Q: A leucine at the start of a target helix offers the binder both its side chain and its backbone. The target is an XRE-family helix-turn-helix transcriptional regulator from Algoriphagus, and the design is a 63-residue minibinder.

Target: MEHEVIVQISNKIKSIRKEKGMTLQDIADLAGVTKGLISQIENSRTIPSLLVLIQIVKALKVDLDSFFSELDLHAREAPILVQRKSAYVRFEKEAASGYEYSRIFTKKVKQSTIDIVLLEIQPGSSRDFVQTEAFEYKYIISGSVRYLFRDQEIDLEPGDSMLFDGRLEHNPVNIGDAPVQMLVVYFFEEKA

Starting binder: MSEKDKIALVKFIVNWWENEGFDATEEEVELIKKLRAYYVENGLSKYRADTLQEIIDDWERRQ

The two are predicted to dock like this:
């Protein structure tokens, strides 16, 4: 199961509390929550909200940096991940009508965060040039798309792909009568 | 909150959002807005700043 970071949090809260000789009631009082809630969190029986978590960490008298920096945020996950089409998550990347993004996976691989997305562009859609601080791989599943760059245009058909530095200003335009569907993989550099 | 605290917290928030998602409260969104502003103002990871914006946008749509 992929909740390894949450289990690390639970274990770390318990470990620090015991190391400092604090009771469950001591933490509960300082964090403004019930003793029962602290117990449930420490035993991974419930997941705290973000603010409750922050309150507990402060009650433990440790810096947020010290607490969170030691967590393995990229702990090994299952070696095989499957995402069914019905579970894709729609999100808004740009404020543009007719450009529809669905997240498939987001995953850290070595020193890059990889975001795998389905982009659908409706016929007749338009938007301004955009930039993304990532390398981008595009694979055209269906439809015909024209990629506008400041100094050139590149037309892509189904089965074509393109890899480019997303910091170059770019704008994909649907030049056909059917929706464009493309697989997009973003490769983000690791920054603080 | 120190600079190191902000960075560590943002990395945690982004990881939590990407792996599980969560329903942020209004108070949590206010914190996330401040963290995003800090990231933008200091030229830190645009990817993480954009992810924080996704959380904000999700909350706004639920209002």
């Amino acid at each position: 199961m992929e909740h390894e970071v949450i289990v690390q949090i639970s274990n770390k809260i318990k470990s620090i509390r015991k190391e400092k000789g604090m009771t469950l009631q001591d933490i509960a009082d300082l964090a403004g929550v019930t003793k029962g809630l602290i117990s449930q969190i420490e035993n991974s029986r419930t997941i705290p909200s973000l603010l409750v978590l922050i309150q507990i960490v402060k009650a433990l008298k440790v810096d947020l940096d010290s607490f969170f920096s030691e967590l393995d945020l990229h702990a090994r996950e299952a070696p095989i991940l499957v995402q069914r089409k019905s579970a894709y998550v729609r999100f808004e990347k740009e404020a543009a009508s007719g450009y529809e993004y669905s997240r498939i996976f987001t995953k850290k691989v070595k020193q890059s965060t990889i975001d795998i997305v389905l982009l659908e562009i409706q016929p007749g859609s338009s938007r301004d040039f955009v930039q993304t601080e990532a390398f981008e791989y595009k694979y055209i599943i269906s439809g015909s798309v024209r990629y506008l760059f400041r100094d050139q245009e590149i037309d892509l058909e189904p089965g074509d792909s393109m890899l480019f530095d997303g910091r170059l200003e770019h704008n994909p335009v649907n030049i056909g009568d059917a929706p464009v569907q493309m697989l997009v993989v973003y490769f983000f550099e690791e920054k603080a | 909150m120190s600079e190191k605290d902000k960075i560590a917290l943002v990395k945690f928030i982004v990881n939590w959002w990407e792996n599980e998602g969560f329903d942020a409260t209004e108070e949590e969104v206010e914190l996330i807005k401040k963290l995003r502003a800090y990231y933008v103002e200091n030229g830190l990871s645009k990817y993480r700043a954009d992810t924080l914006q996704e959380i904000i946008d999700d909350w706004e749509r639920r209002q």

How are its mutants judged?

A: Each is compared with the reference, the best design so far. All structures and outcomes here are computed, not measured.

Q: In which direction does E28Q/S45L/K46S/Y47H push binding?

A: Sharply downward, by prediction. In the starting binder, Glu28 hydrogen-bonds to the backbone of that leucine, target Leu50, and its neighbour Leu51. Binder Ser45 meets target Lys191 and Ala192, Lys46 touches target Glu133, and Tyr47 rests on target Thr113 and Phe188. The mutant cannot be placed reliably, and no single mutation can be blamed.

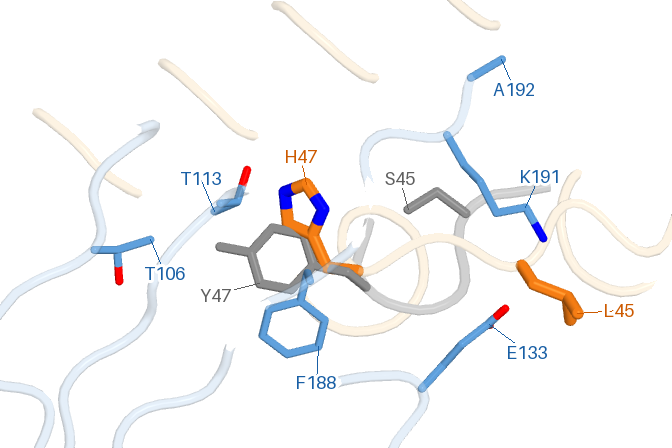
Y47H and S45L overlaid on the earlier pose near target Thr113, Phe188, Lys191 and Ala192, with old side chains gray, new ones orange and target residues blue. Dashes in these pictures mark polar contacts in a single prediction; the discussion ignores those that don't recur across predictions.

Q: Does L9I/E28D/V29I/L31I help or hurt?

A: It is predicted to help, and becomes the reference. Binder Ile9 keeps target Ile54 and trades Phe68 for Leu64. The shorter Asp28 preserves the backbone hydrogen bonds and lies against target Ser49 and Leu50. Binder Ile31 settles onto target Leu51, which Leu31 only grazed, while position 29 still makes no lasting contact. The fit may be snugger, but the credit belongs to the set.

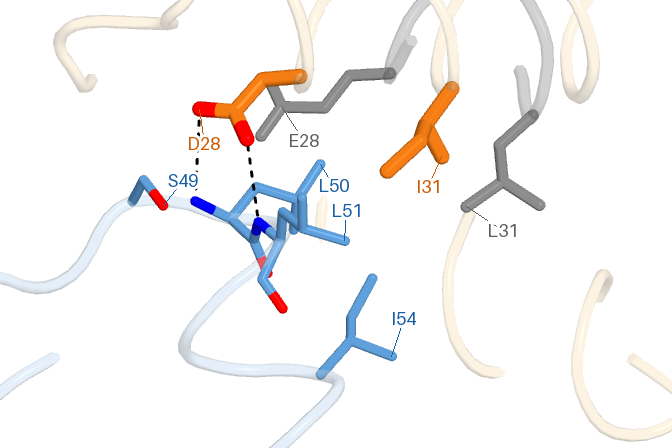
E28D and L31I beside target Ser49, Leu50, Leu51 and Ile54.

Q: If F12L/W16S/N19F/I31D were made, would binding suffer?

A: Yes, predicted binding suffers badly. In the reference's first helix, Phe12 fits among target Val5, Ile9, Leu53 and Phe68, Trp16 covers target Val5 and Ile6, and Asn19 hydrogen-bonds to target Leu73 and Arg76. No trustworthy pose remains. Shrinking the aromatics and putting a charge beside target Leu51 are both plausible causes.

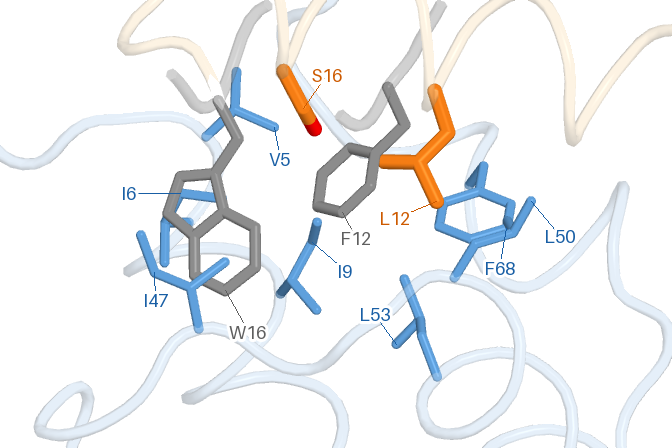
F12L and W16S with target Val5, Ile6, Ile9, Leu53 and Phe68.

Q: How does E30K rate as a modification?

A: Neutral, the prediction suggests, so the reference stands. Neither side chain at this position in the binder's second helix steadily touches the target, which may be why reversing the charge matters little.

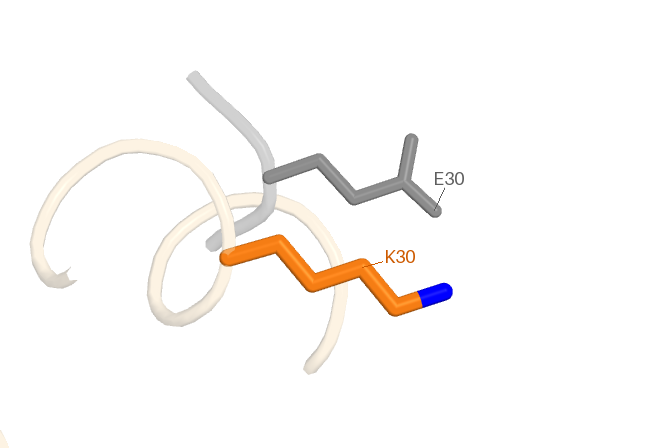
E30K, with no target residue close enough to draw.

Q: Assume F12L is introduced alone. Is binding predicted to drop?

A: Yes, it is predicted to drop steeply. Of the target residues around the ring, leucine retains only Phe68, and the binder shifts, losing contacts with target Ala192. The smaller side chain apparently cannot span this hydrophobic pocket.

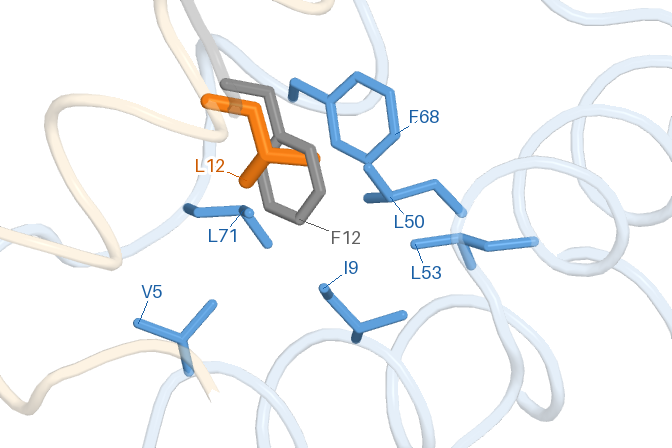
F12L among target Val5, Ile9, Leu53 and Phe68.

Q: Which way does I13L move binding?

A: Nowhere; predicted binding stays put, as does the reference. Both isomers touch target Leu50 from the binder's first helix, and their matching size and greasiness probably make them interchangeable.

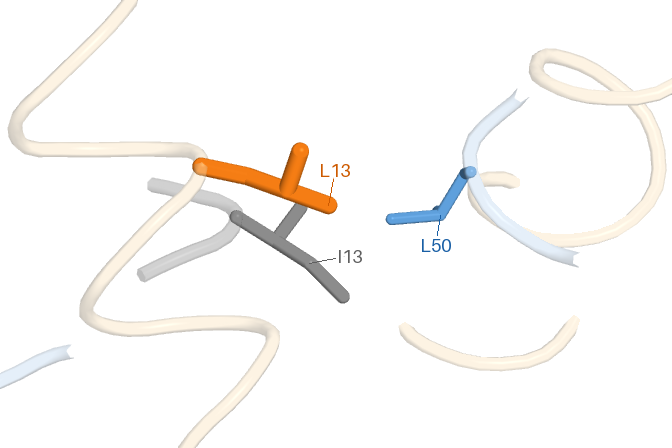
I13L next to target Leu50.

Q: Does E20Q help or hurt?

A: It hurts, according to the prediction. Glu20, in a binder loop, hydrogen-bonds to the backbone of target Glu4 and Val5. Gln20 still touches Val5 but bonds to the backbone of target Leu73 instead. A negative charge likely suits the start of that target helix, where backbone NH groups lack partners.

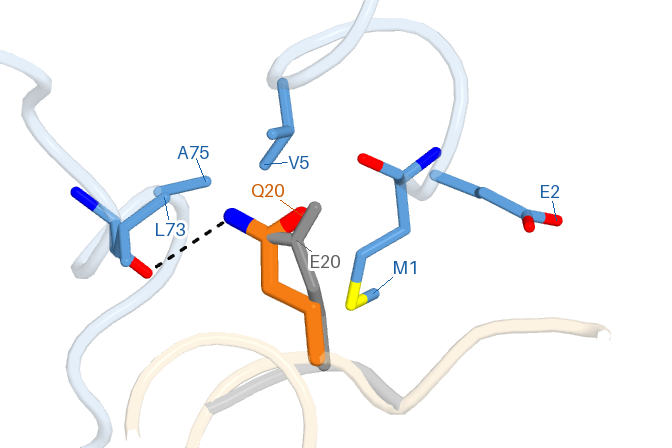
E20Q near target Glu2, Val5 and Leu73, with the old binder laid onto the new pose.

Q: Would binding suffer with I13T?

A: No, it is expected to improve, and this mutant becomes the reference. Thr13 keeps isoleucine's contact with target Leu50, and binder Phe12 now reaches that leucine too. The smaller side chain may leave room for the neighbouring ring.

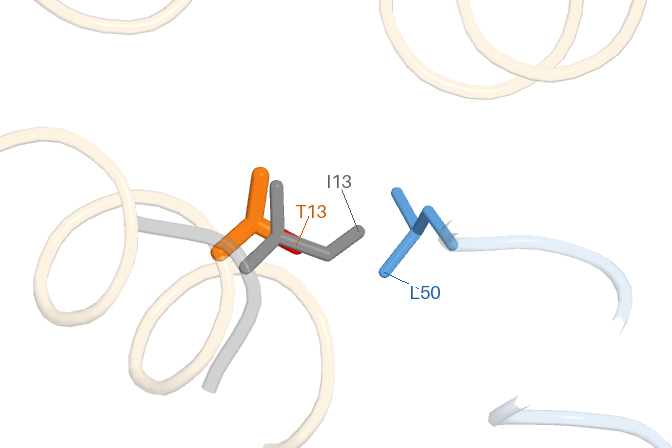
I13T beside target Leu50.

Q: How would you rate T13W?

A: Very harmful, on the computed evidence. Trp13 still touches target Leu50, but binder Phe12 and Ile32 both lose it, and new contacts elsewhere do not compensate. The bulky indole probably crowds its neighbours away.

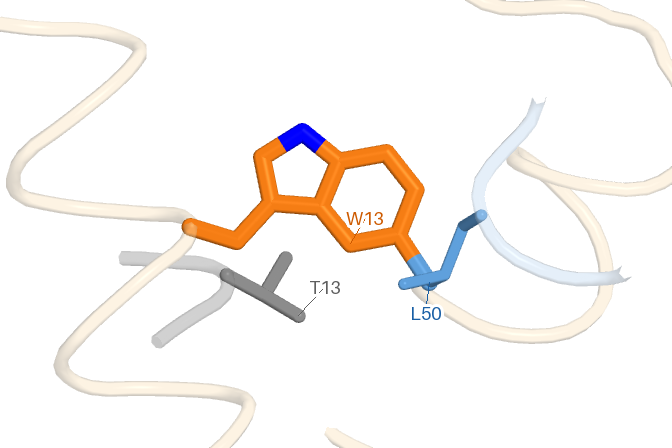
T13W beside target Leu50.

Q: Suppose D58T is introduced. Is binding predicted to fall?

A: No, it is predicted to stay level, and Asp58 remains. This position in the binder's third helix has no persistent target contact with either residue.

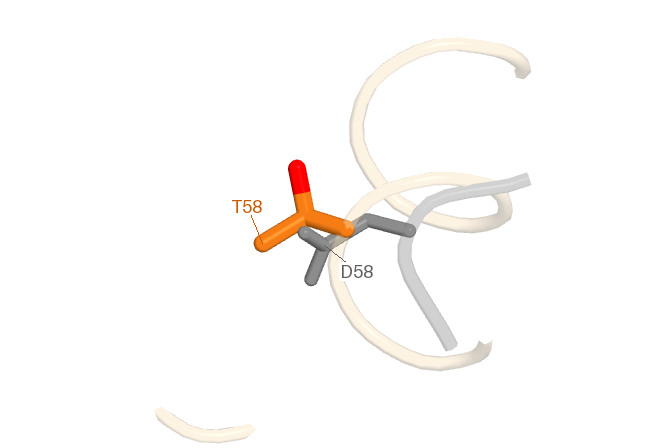
D58T, with no target residue within drawing range.

Q: In which direction does T51I push binding?

A: In neither, as modelled, so Thr51 stays. Threonine and isoleucine alike lack a steady target partner here in the binder's third helix, so the extra hydrophobic surface presumably goes unused.

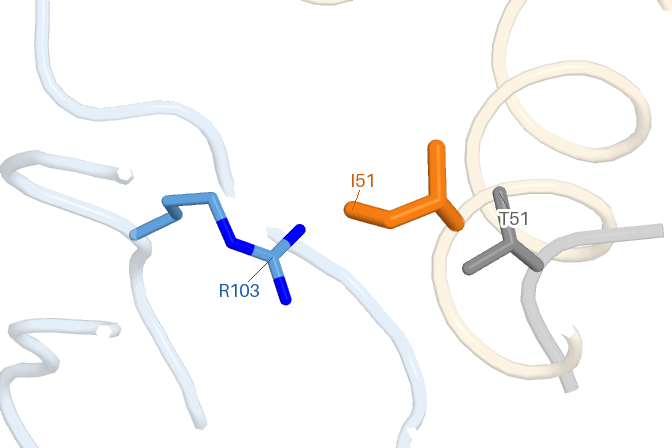
T51I with target Arg103.

Q: Is K46L a help or a hindrance?

A: Neither, by prediction, and it is not kept. Binder Lys46 touches target Glu133 in the starting design but has no stable contact in the reference, and leucine gains none.

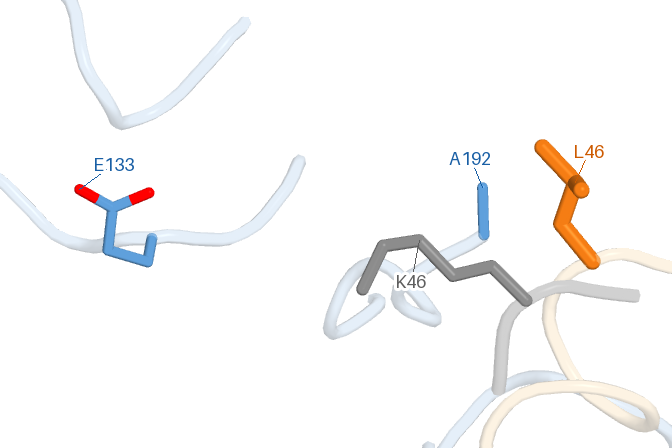
K46L with target Glu133 and Ala192.

Q: If D28N were made, would binding suffer?

A: Yes, modelled binding suffers severely. Binder Asp28 hydrogen-bonds to the backbone of target Leu50 and Leu51, whereas the similarly shaped asparagine leaves no dependable pose. Glutamate makes those bonds too, and the mutant containing Gln28 also cannot be placed. Together, this suggests that the target helix needs a negatively charged cap.

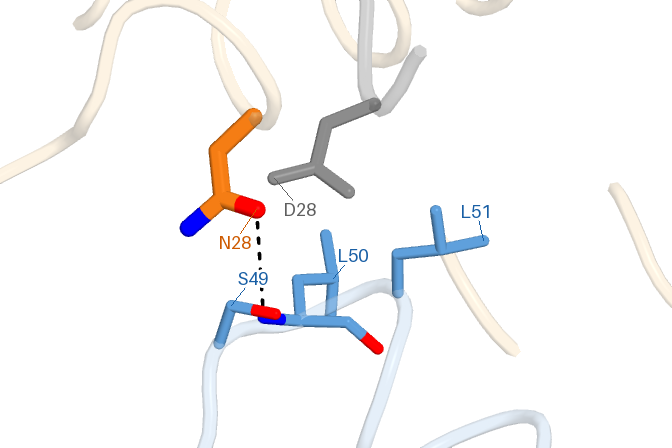
D28N with target Ser49, Leu50 and Leu51.

Q: How does N15M rate?

A: Beneficial, the prediction says, making it the reference. Asn15, in the binder's first helix, only brushes target Leu73, while methionine lies against both Leu71 and Leu73. A longer, flexible, nonpolar side chain seems better matched to these leucines.

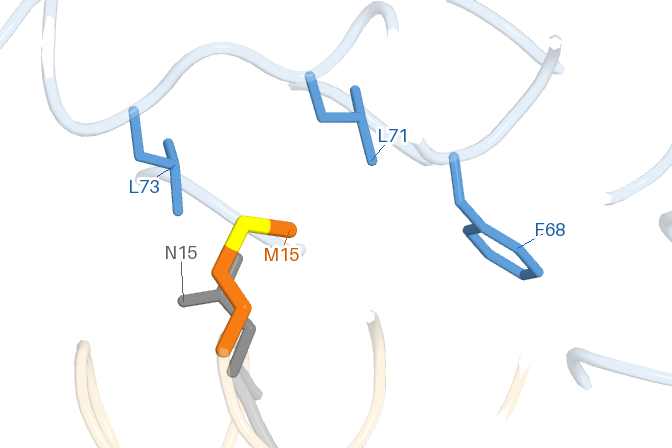
N15M near target Phe68, Leu71 and Leu73.

Q: Assume E27M is introduced. Is binding expected to drop?

A: No, it is expected to hold steady, so Glu27 stays. Methionine firms up a marginal contact with target Leu51, but binder Ser45 loses its backbone hydrogen bond to target Ala192. The effects may cancel.

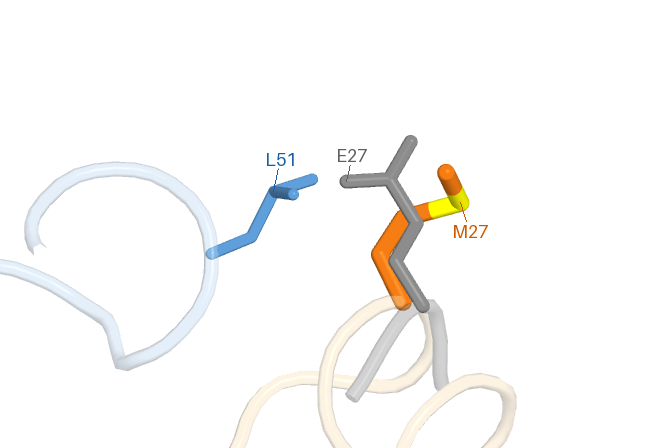
E27M beside target Leu51.

Q: Which way does I9F push binding?

A: Downward, in the prediction. Binder Ile9 touches target Ile54 and Leu64; phenylalanine keeps Ile54 but swaps Leu64 for Leu50. Binder Asp28 also loses target Ser49, and binder Glu54 loses its salt bridge to target Arg103. The larger ring may disturb how the binder sits.

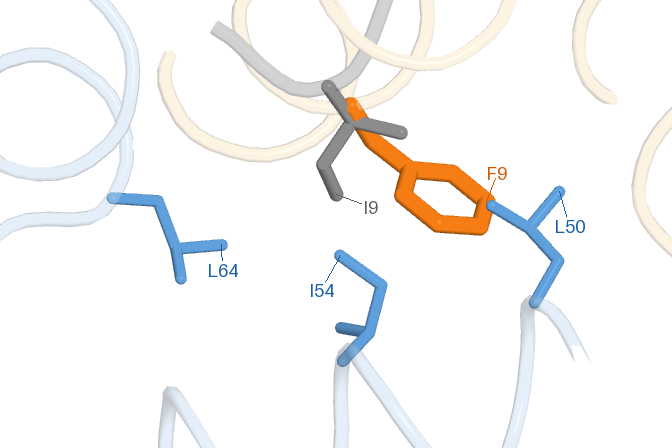
I9F among target Leu50, Ile54 and Leu64.

Q: Which design comes out best overall?

A: The one carrying L9I/I13T/N15M/E28D/V29I/L31I. It has a confidently modelled interface and is predicted to bind far better than the start.

Its sequence: MSEKDKIAIVKFTVMWWENEGFDATEEDIEIIKKLRAYYVENGLSKYRADTLQEIIDDWERRQ

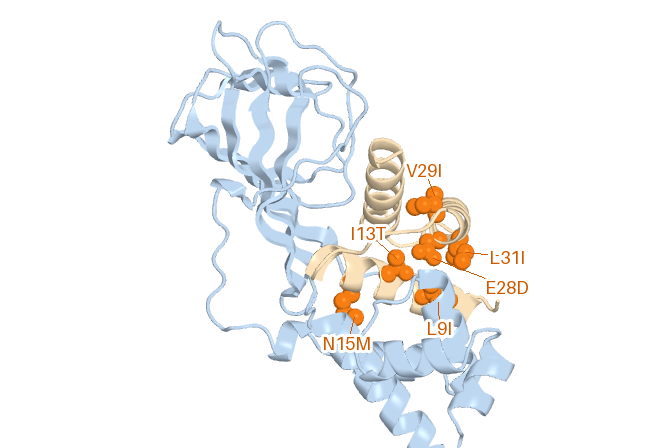
The whole final complex, with the target pale blue, the binder pale orange and side chains that differ from the start as orange spheres.

Q: So what does this target want from a binder?

A: The predictions favor a hydrophobic centre flanked by acids. Binder Phe12 fills the pocket between target Val5, Leu50 and Phe68, Trp16 lies alongside, and nonpolar Met15 covers target Leu71 and Leu73. Binder position 13 does best with a small residue such as threonine, and position 9 with an aliphatic one. Binder Glu20 and Asp28 offer carboxylates to the backbone where target helices begin.

Further out, binder Tyr47 rests on target Phe188, while Arg48 and Glu54 pair with target Glu190 and Arg103, though no mutant isolates their worth. The substitutions at binder positions 27, 30, 46, 51 and 58, made singly, change little. The predictions argue against neutralizing the acids at 20 and 28, shrinking Phe12, or placing large rings at binder positions 9 and 13.